How does a small helical protein hold on to a surface where aromatic rings sit among positive charges? The rings need shelter from water, while the charged groups are costly to bury without a partner. That is the problem posed by this site on a STAS domain-containing protein from Mycobacteriaceae, which mixes tryptophan, phenylalanine and histidine with arginine and lysine.

The target sequence: MHVTSPTAPMTAGRGHTASFATRWLPQSAAVITVHGELDAASAPAFATYAMRHTFHTRRLVIDLTGVEFFGTAGLAALEDLDGRCSAKSVAWGLTSCPAVDRLLRLSTATLPVYPTVSKALTELDAKAARSLQLVPQPR

The starting design, an 89-residue minibinder: STGEAIDAVLEQLSPAEADQMERILQEIRDAEKEILRNPGLSVAEKRRQLIERFDQIVANYPGHSEDQKKLLKLLKKQMLQDFDHLMAQ

Structure prediction before any mutation:
């Protein structure tokens, strides 16, 4: 799959058997792409990596479509991220895959899942615009 | 990108420095909401007030390290880039 967005500078991180890469997008948005395994060994590094993005972003998407294994430690990291994003008013969501879906179905957690990164970014932008109640300006 | 540059500087901050920057950014974003939602301000007036208020908030916290100064410059750039894009829609 080729990138469908303009090429943006990348930031990368690693946690044991997982890799993380960030694509920084205009309007204070970021997409974190995760590959490999999110388990007890890697999930803490993922959580630390993702939490840093809540400092200055307004929209954050976690792309989990490339994840090969997803355990309860990964789910806990997403739940922690959800709480942090709520506390910081960061609009966020994730894209899933079979490994992640299996865990989400076994959990009572309600996490913001989107079918694609593109759809997530569009929906999060629409939410932000609605919350601002912009008023036309006099000249 | 400005977002990448911000992340790079943030990684270099001490926990105490980062905590201070987080408080400052929260004050800036609160002021930003107040300004953006004010129906009595034109686009030009909103932009001017964003810059003025950013500088006022920063001035209330003297003694910034060089890395904190670099971060504040980038945060101001990001705020204005986001504003300009929002108003062009």
């Amino acid at each position: 799959m080729h990138v469908t967005s303009p090429t943006a500078p990348m930031t990368a991180g690693r946690g044991h058997t997982a890799s993380f890469a960030t694509r920084w997008l205009p309007q204070s948005a970021a997409v974190i792409t995760v590959h490999g395994e999110l388990d007890a060994a890697s999930a803490p590094a993922f959580a630390t990596y993702a939490m840093r993005h809540t400092f200055h972003t307004r929209r954050l998407v976690i792309d989990l479509t490339g994840v090969e294994f997803f355990g309860t430690a990964g789910l806990a990291a997403l739940e922690d991220l959800d709480g942090r994003c709520s506390a910081k008013s960061v609009a966020w969501g994730l894209t899933s895959c079979p490994a992640v879906d299996r865990l989400l179905r076994l959990s009572t957690a309600t996490l913001p899942v989107y079918p694609t990164v593109s759809k997530a970014l569009t929906e999060l932008d629409a939410k932000a615009a609605r919350s601002l109640q912009l008023v036309p300006q006099p000249r | 990108s400005t977002g990448e540059a911000i992340d790079a500087v943030l990684e270099q901050l001490s926990p105490a420095e980062a905590d201070q920057m987080e408080r400052i950014l929260q004050e800036i974003r609160d002021a930003e909401k107040e300004i953006l939602r004010n129906p009595g301000l034109s686009v030009a007036e909103k932009r001017r007030q964003l810059i003025e208020r950013f500088d006022q908030i920063v001035a209330n916290y003297p003694g910034h390290s060089e890395d904190q100064k670099k971060l504040l410059k980038l945060l101001k750039k990001q705020m204005l880039q986001d504003f300009d894009h929002l108003m062009a829609q």

All structures and binding effects here are predicted by a model, not measured in experiments. Each mutant makes one swap in the current lead, the best design so far, and is compared with it.

What does Q78M do? In the starting design, binder Q78 sits on helix 4 and hydrogen bonds to S28 in a target loop.

Result: The mutant is far less likely to bind, by the model, which finds no reliable placement for it. Methionine is about as long as glutamine but lacks its amide, so the likely cost is the hydrogen bond to the serine.

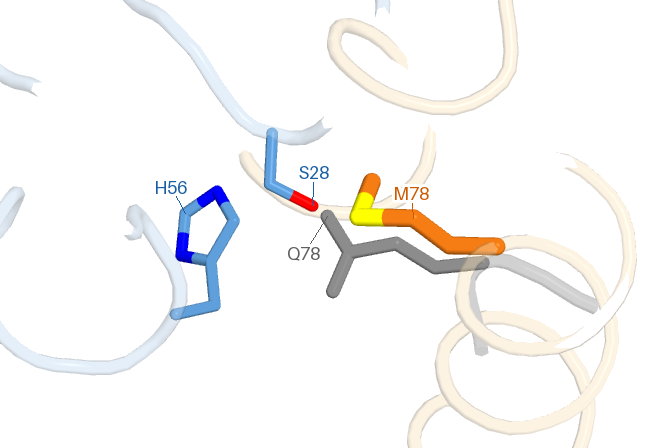
Q78M laid onto the earlier pose near target S28 and H56, with the old side chain gray, the new one orange and target residues blue. Only one of the repeated predictions is pictured each time, with dashes for its possible hydrogen bonds; some don't hold up in repeat predictions, and the text doesn't count them.

How does L25Y fare? Binder L25, on helix 2, rests against the rings of target F55 and H56, and tyrosine brings a ring of its own.

Result: It comes out far behind in the prediction, with no trustworthy structure of the complex. Tyrosine is bulkier than leucine and ends in a polar hydroxyl, which may be too much for this space.

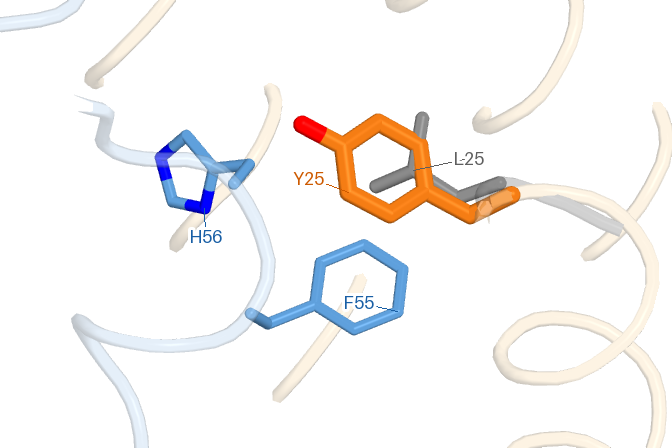
L25Y overlaid on the earlier pose, beside target F55 and H56.

What happens with L10N? This helix 1 leucine lies against target R52 and F55.

Result: Predicted binding becomes much less likely, and the model cannot settle on an arrangement. Asparagine is close to leucine in size but polar, so it probably makes a poor cover for the phenylalanine ring.

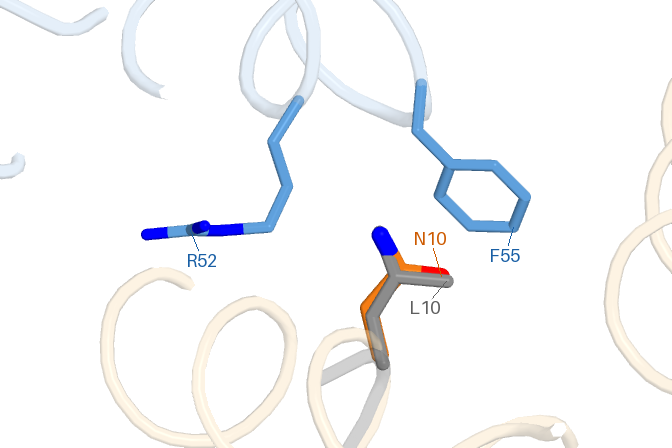
L10N placed on the earlier pose, with target R52 and F55.

What about D82T, on helix 4? The binder's aspartate touches target Q27, hydrogen bonds to S28 and forms a salt bridge with R58.

Result: The prediction puts this mutant far behind and leaves its position uncertain. Threonine can still hydrogen bond, but it has no charge to offer the arginine, and its branched shape may not suit the serine.

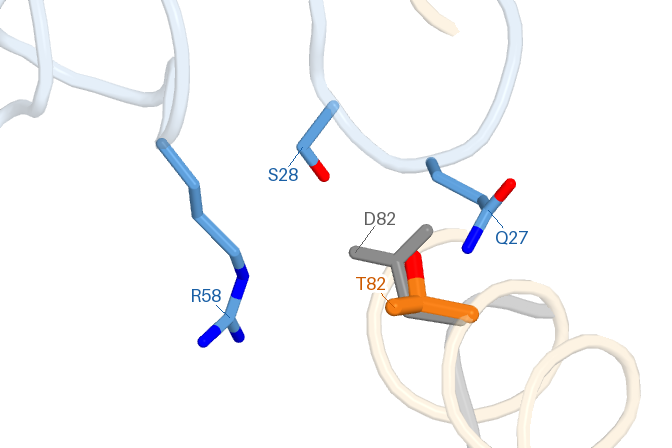
D82T superimposed on the earlier pose, near target Q27, S28 and R58.

How does the site respond to L25I? The helix 2 leucine that meets target F55 and H56 becomes its isomer, which branches closer to the backbone.

Result: By the model, it is about as likely to bind as before, and the starting design remains the current lead. Binder I25 touches target F55 but not H56. Binder M21 and L71 lose contact with F55, while binder R29 gains a hydrogen bond to the backbone of target T57. These shifts may offset each other. Set beside tyrosine, this suggests that position 25 suits a medium-sized, nonpolar side chain.

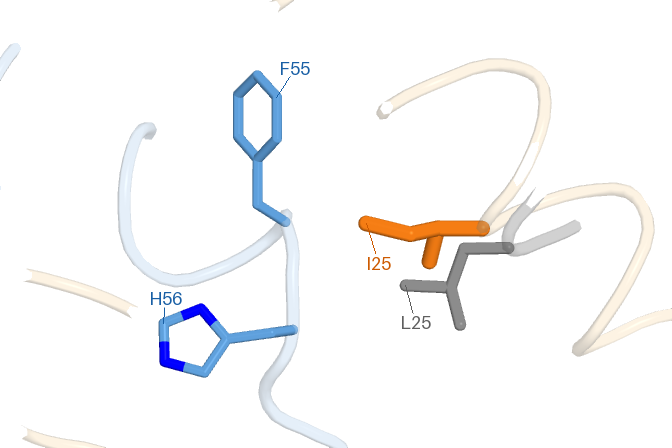
L25I with target F55 and H56.

What does G3S change? Binder G3, near the start of helix 1, uses its backbone to hydrogen bond to target H56.

Result: The mutant falls far behind in the prediction, with no dependable binding mode. Serine has the same backbone groups, so perhaps its side chain crowds the close approach that glycine allows.

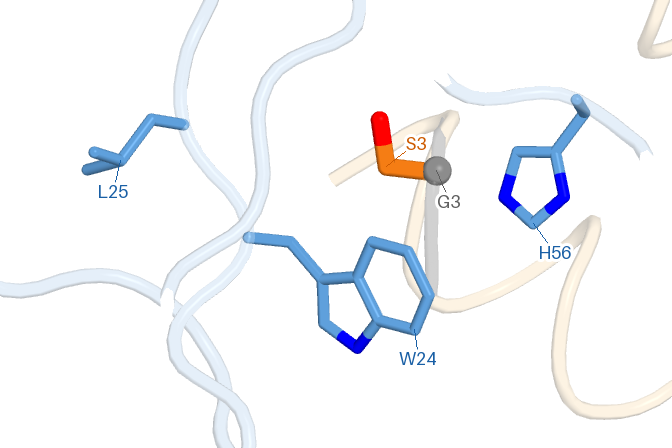
G3S laid onto the earlier pose, with the target's W24, L25 and H56.

Where does K46S land? This lysine on helix 3 leans against Q137, near the end of the target chain.

Result: The model rates it much less likely to bind and cannot place it with confidence. Serine may be too short to reach the glutamine, or may weaken the helix, but this peripheral contact does not readily explain so large a drop.

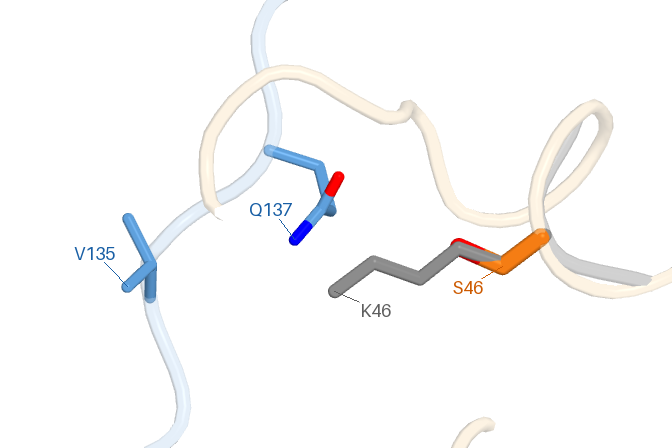
K46S overlaid on the earlier pose, near target V135 and Q137.

What is the effect of E32Q? Binder E32, on helix 2, forms a salt bridge with target R58. Glutamine has nearly the same shape and no charge.

Result: It trails the current lead by a wide margin in the prediction, and no convincing complex emerges. With the shape so little changed, the missing negative charge is the likeliest cause.

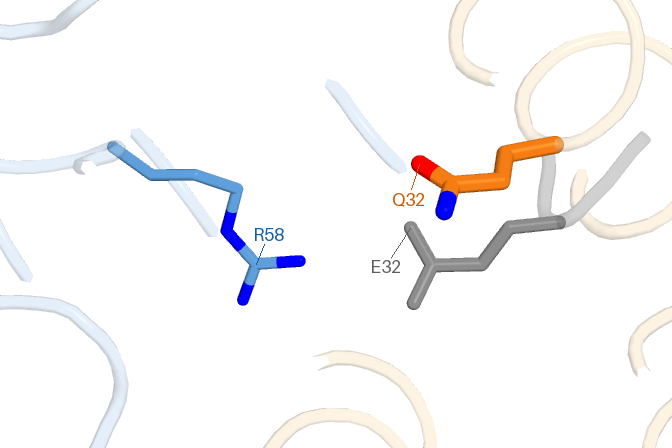
E32Q and target R58.

How does D7M play out? This helix 1 aspartate sits against target W24 and forms a salt bridge with R52.

Result: The mutant comes out ahead in the prediction and becomes the current lead, so M7 is carried forward. The salt bridge is gone, but methionine touches target W24, R52, H53 and H56. Its long, flexible side chain plausibly fits among the rings and the arginine's carbon stem, repaying the loss of the charge pair.

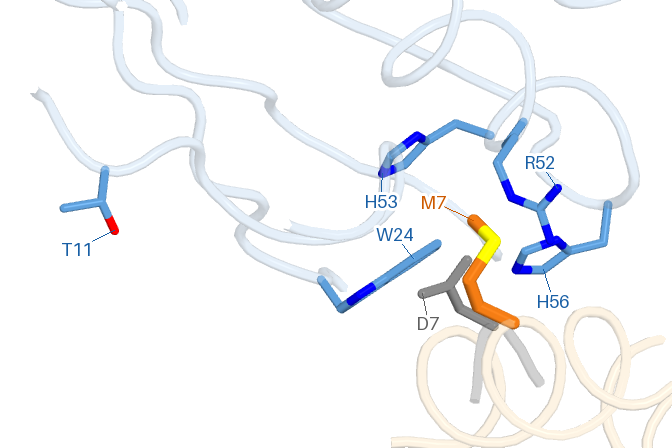
D7M among target T11, W24, R52, H53 and H56.

What follows from E11S? Binder E11, a turn further along helix 1, only grazes target R52.

Result: This mutant is less likely to bind, by the model. Serine also just brushes the arginine, so the contacts say little. Glutamate may attract it from a distance, and it also favors a helix more than serine does.

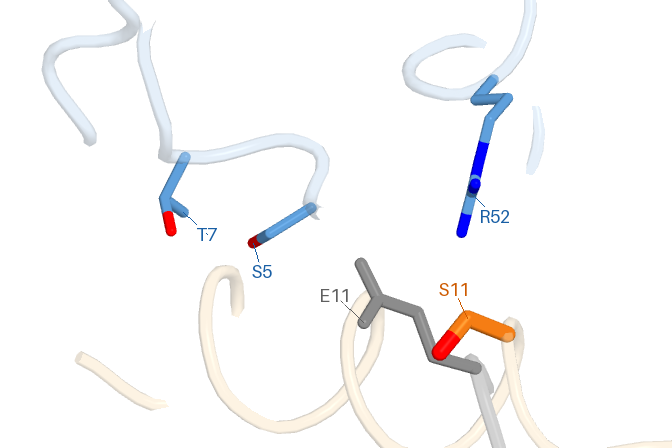
E11S with target S5, T7 and R52.

How does E22Q compare? On helix 2, binder E22 lies against target F55 and forms salt bridges with R84 and K88.

Result: The prediction leaves it far behind, without a well-defined position on the target. As at binder position 32, a neutral amide seems a poor substitute for a carboxylate facing positive side chains.

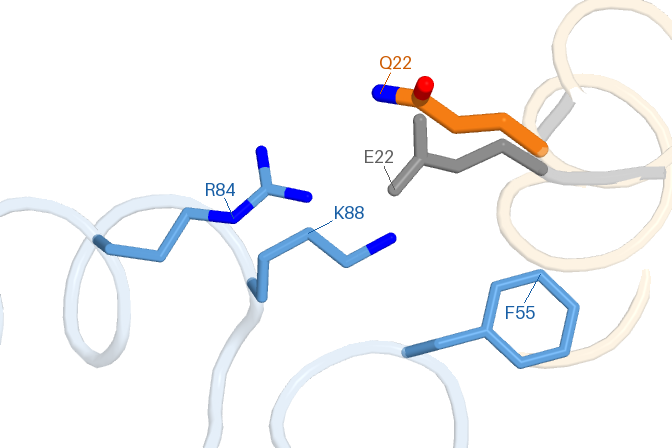
E22Q placed on the earlier pose, beside target F55, R84 and K88.

What does E4V bring? In the current lead, this helix 1 glutamate makes only glancing contact with target W24.

Result: Binding is far less likely, according to the model. Valine engages the tryptophan no better, and neighboring binder G3 loses its backbone hydrogen bond to target H56. The swap may unsettle the start of the helix, where glutamate is generally more favorable than valine.

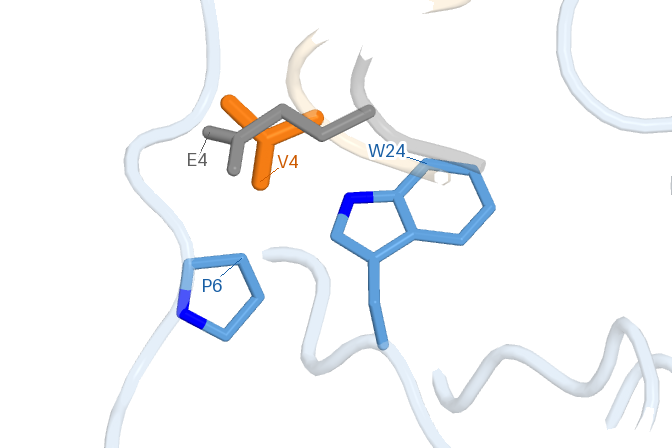
E4V near target P6 and W24.

What happens with L10F? In the current lead, this helix 1 leucine contacts target F55, and phenylalanine is larger and aromatic.

Result: The mutant is more likely to bind, by the model, and takes over as the current lead, carrying both M7 and F10. The new ring keeps the contact with target F55. Elsewhere, binder L75 now reaches F55 too, and binder Q89 hydrogen bonds to target Q27. A fuller hydrophobic cluster is a reasonable explanation, and it agrees with the poor showing of asparagine here.

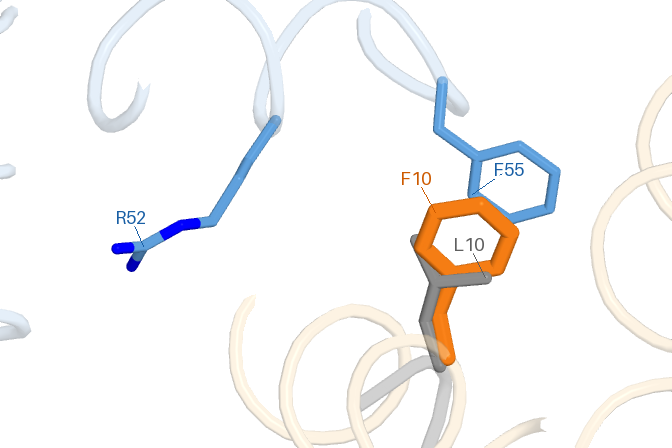
L10F beside target R52 and F55.

How does E32L turn out? The helix 2 glutamate paired with target R58 now becomes a hydrophobic residue.

Result: It ends up far behind in the prediction. Leucine finds no lasting contact with the target. Binder L25 and Q78 lose their contacts with target H56, and binder R29 moves its hydrogen bond from the backbone of H56 to that of F55. Both polar and greasy replacements fare badly at position 32, which points to the charge as the important feature.

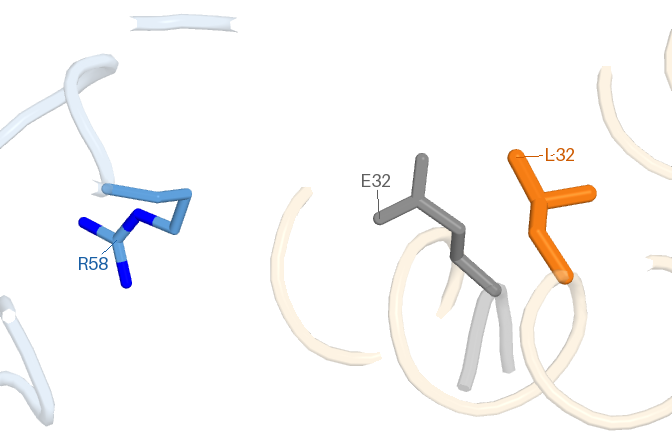
E32L and target R58.

What about the neighboring swap, K33T? This helix 2 lysine lightly brushes target S89 and L132.

Result: The model finds it less likely to bind. Threonine keeps only a faint contact with target L132. Binder S1 meets target W24, and binder D82 gains backbone-mediated hydrogen bonds with target Q27, but D82 parts from target R58 and binder Q78 loses its bond to target H56. Threonine is a poor helix former, so the harm may be indirect, through a shift in how the helices sit.

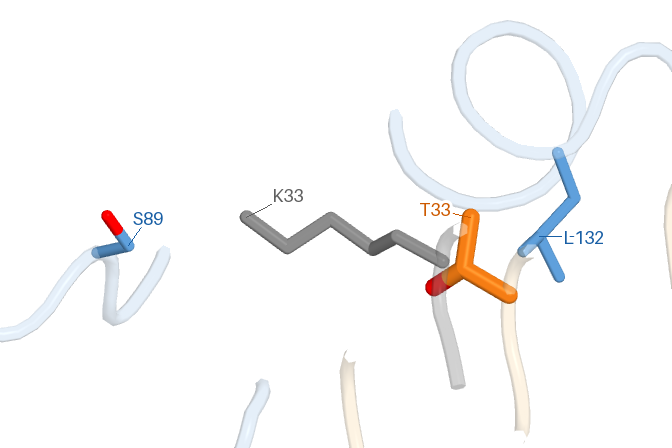
K33T with target S89 and L132.

What does G3P do? The helix 1 glycine whose backbone bonds to target H56 is exchanged for rigid proline.

Result: The mutant comes out far behind in the prediction. Proline keeps that hydrogen bond and adds contact with target W24, and binder D82 gains backbone-mediated bonds with target Q27. However, binder E22 loses its salt bridge to target R84, binder Q78 its bond to H56, and D82 its packing against target R58. As with serine, extra bulk here may push the binder out of its preferred position.

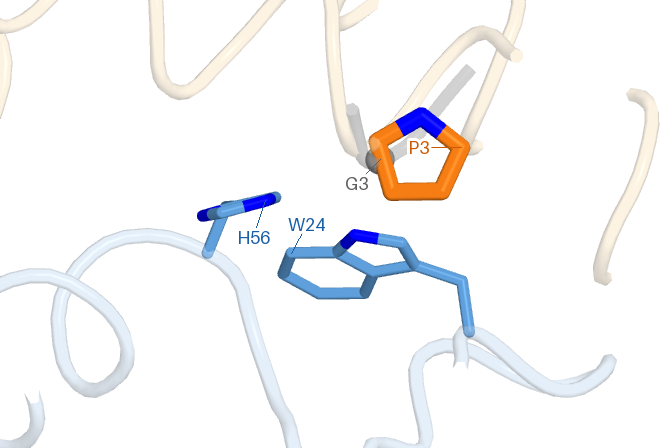
G3P near target W24 and H56.

The best design overall is D7M/L10F, which by the model is far more likely to bind than the starting design.

Its sequence: STGEAIMAVFEQLSPAEADQMERILQEIRDAEKEILRNPGLSVAEKRRQLIERFDQIVANYPGHSEDQKKLLKLLKKQMLQDFDHLMAQ

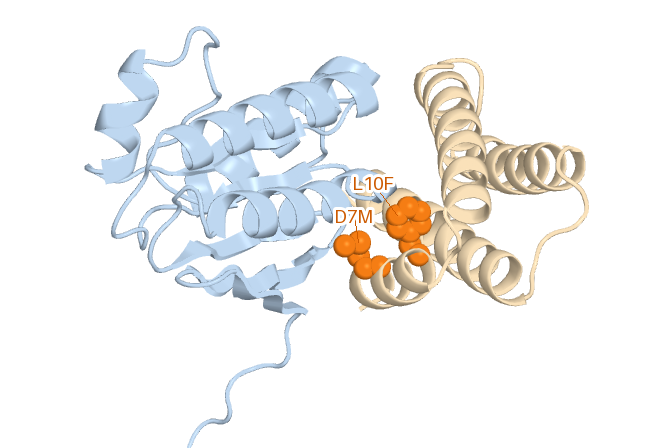
The whole final complex, with the target pale blue, the binder pale orange and the D7M/L10F side chains as orange spheres.

So what does this target want from a binder? The predictions favor a hydrophobic center around target F55 and H56, supplied by binder I6, M7, F10, M21, L25, L71 and L75. Position 7 does better with flexible methionine than with aspartate, even at the price of a salt bridge, and position 10 does best with an aromatic ring. Extra size does not help everywhere, since position 25 accepts leucine or isoleucine but does poorly with tyrosine.

Around that center, the predictions favor acidic side chains facing the target's positive charges: binder E22 toward R84 and K88, binder E32 and D82 toward R58, and binder E11 toward R52, with which it forms a salt bridge in the final design. They also favor glutamine at binder position 78, hydrogen bonding to target S28 and H56, and glycine at position 3, where the backbone meets H56.

The changes to avoid, by the model, are neutralizing those acids, making position 10 polar and enlarging position 3. Light contact is also no guarantee that a residue is free to change. Binder E4, K33 and K46 all do better in the prediction than the shorter, less helix-friendly residues tried in their place.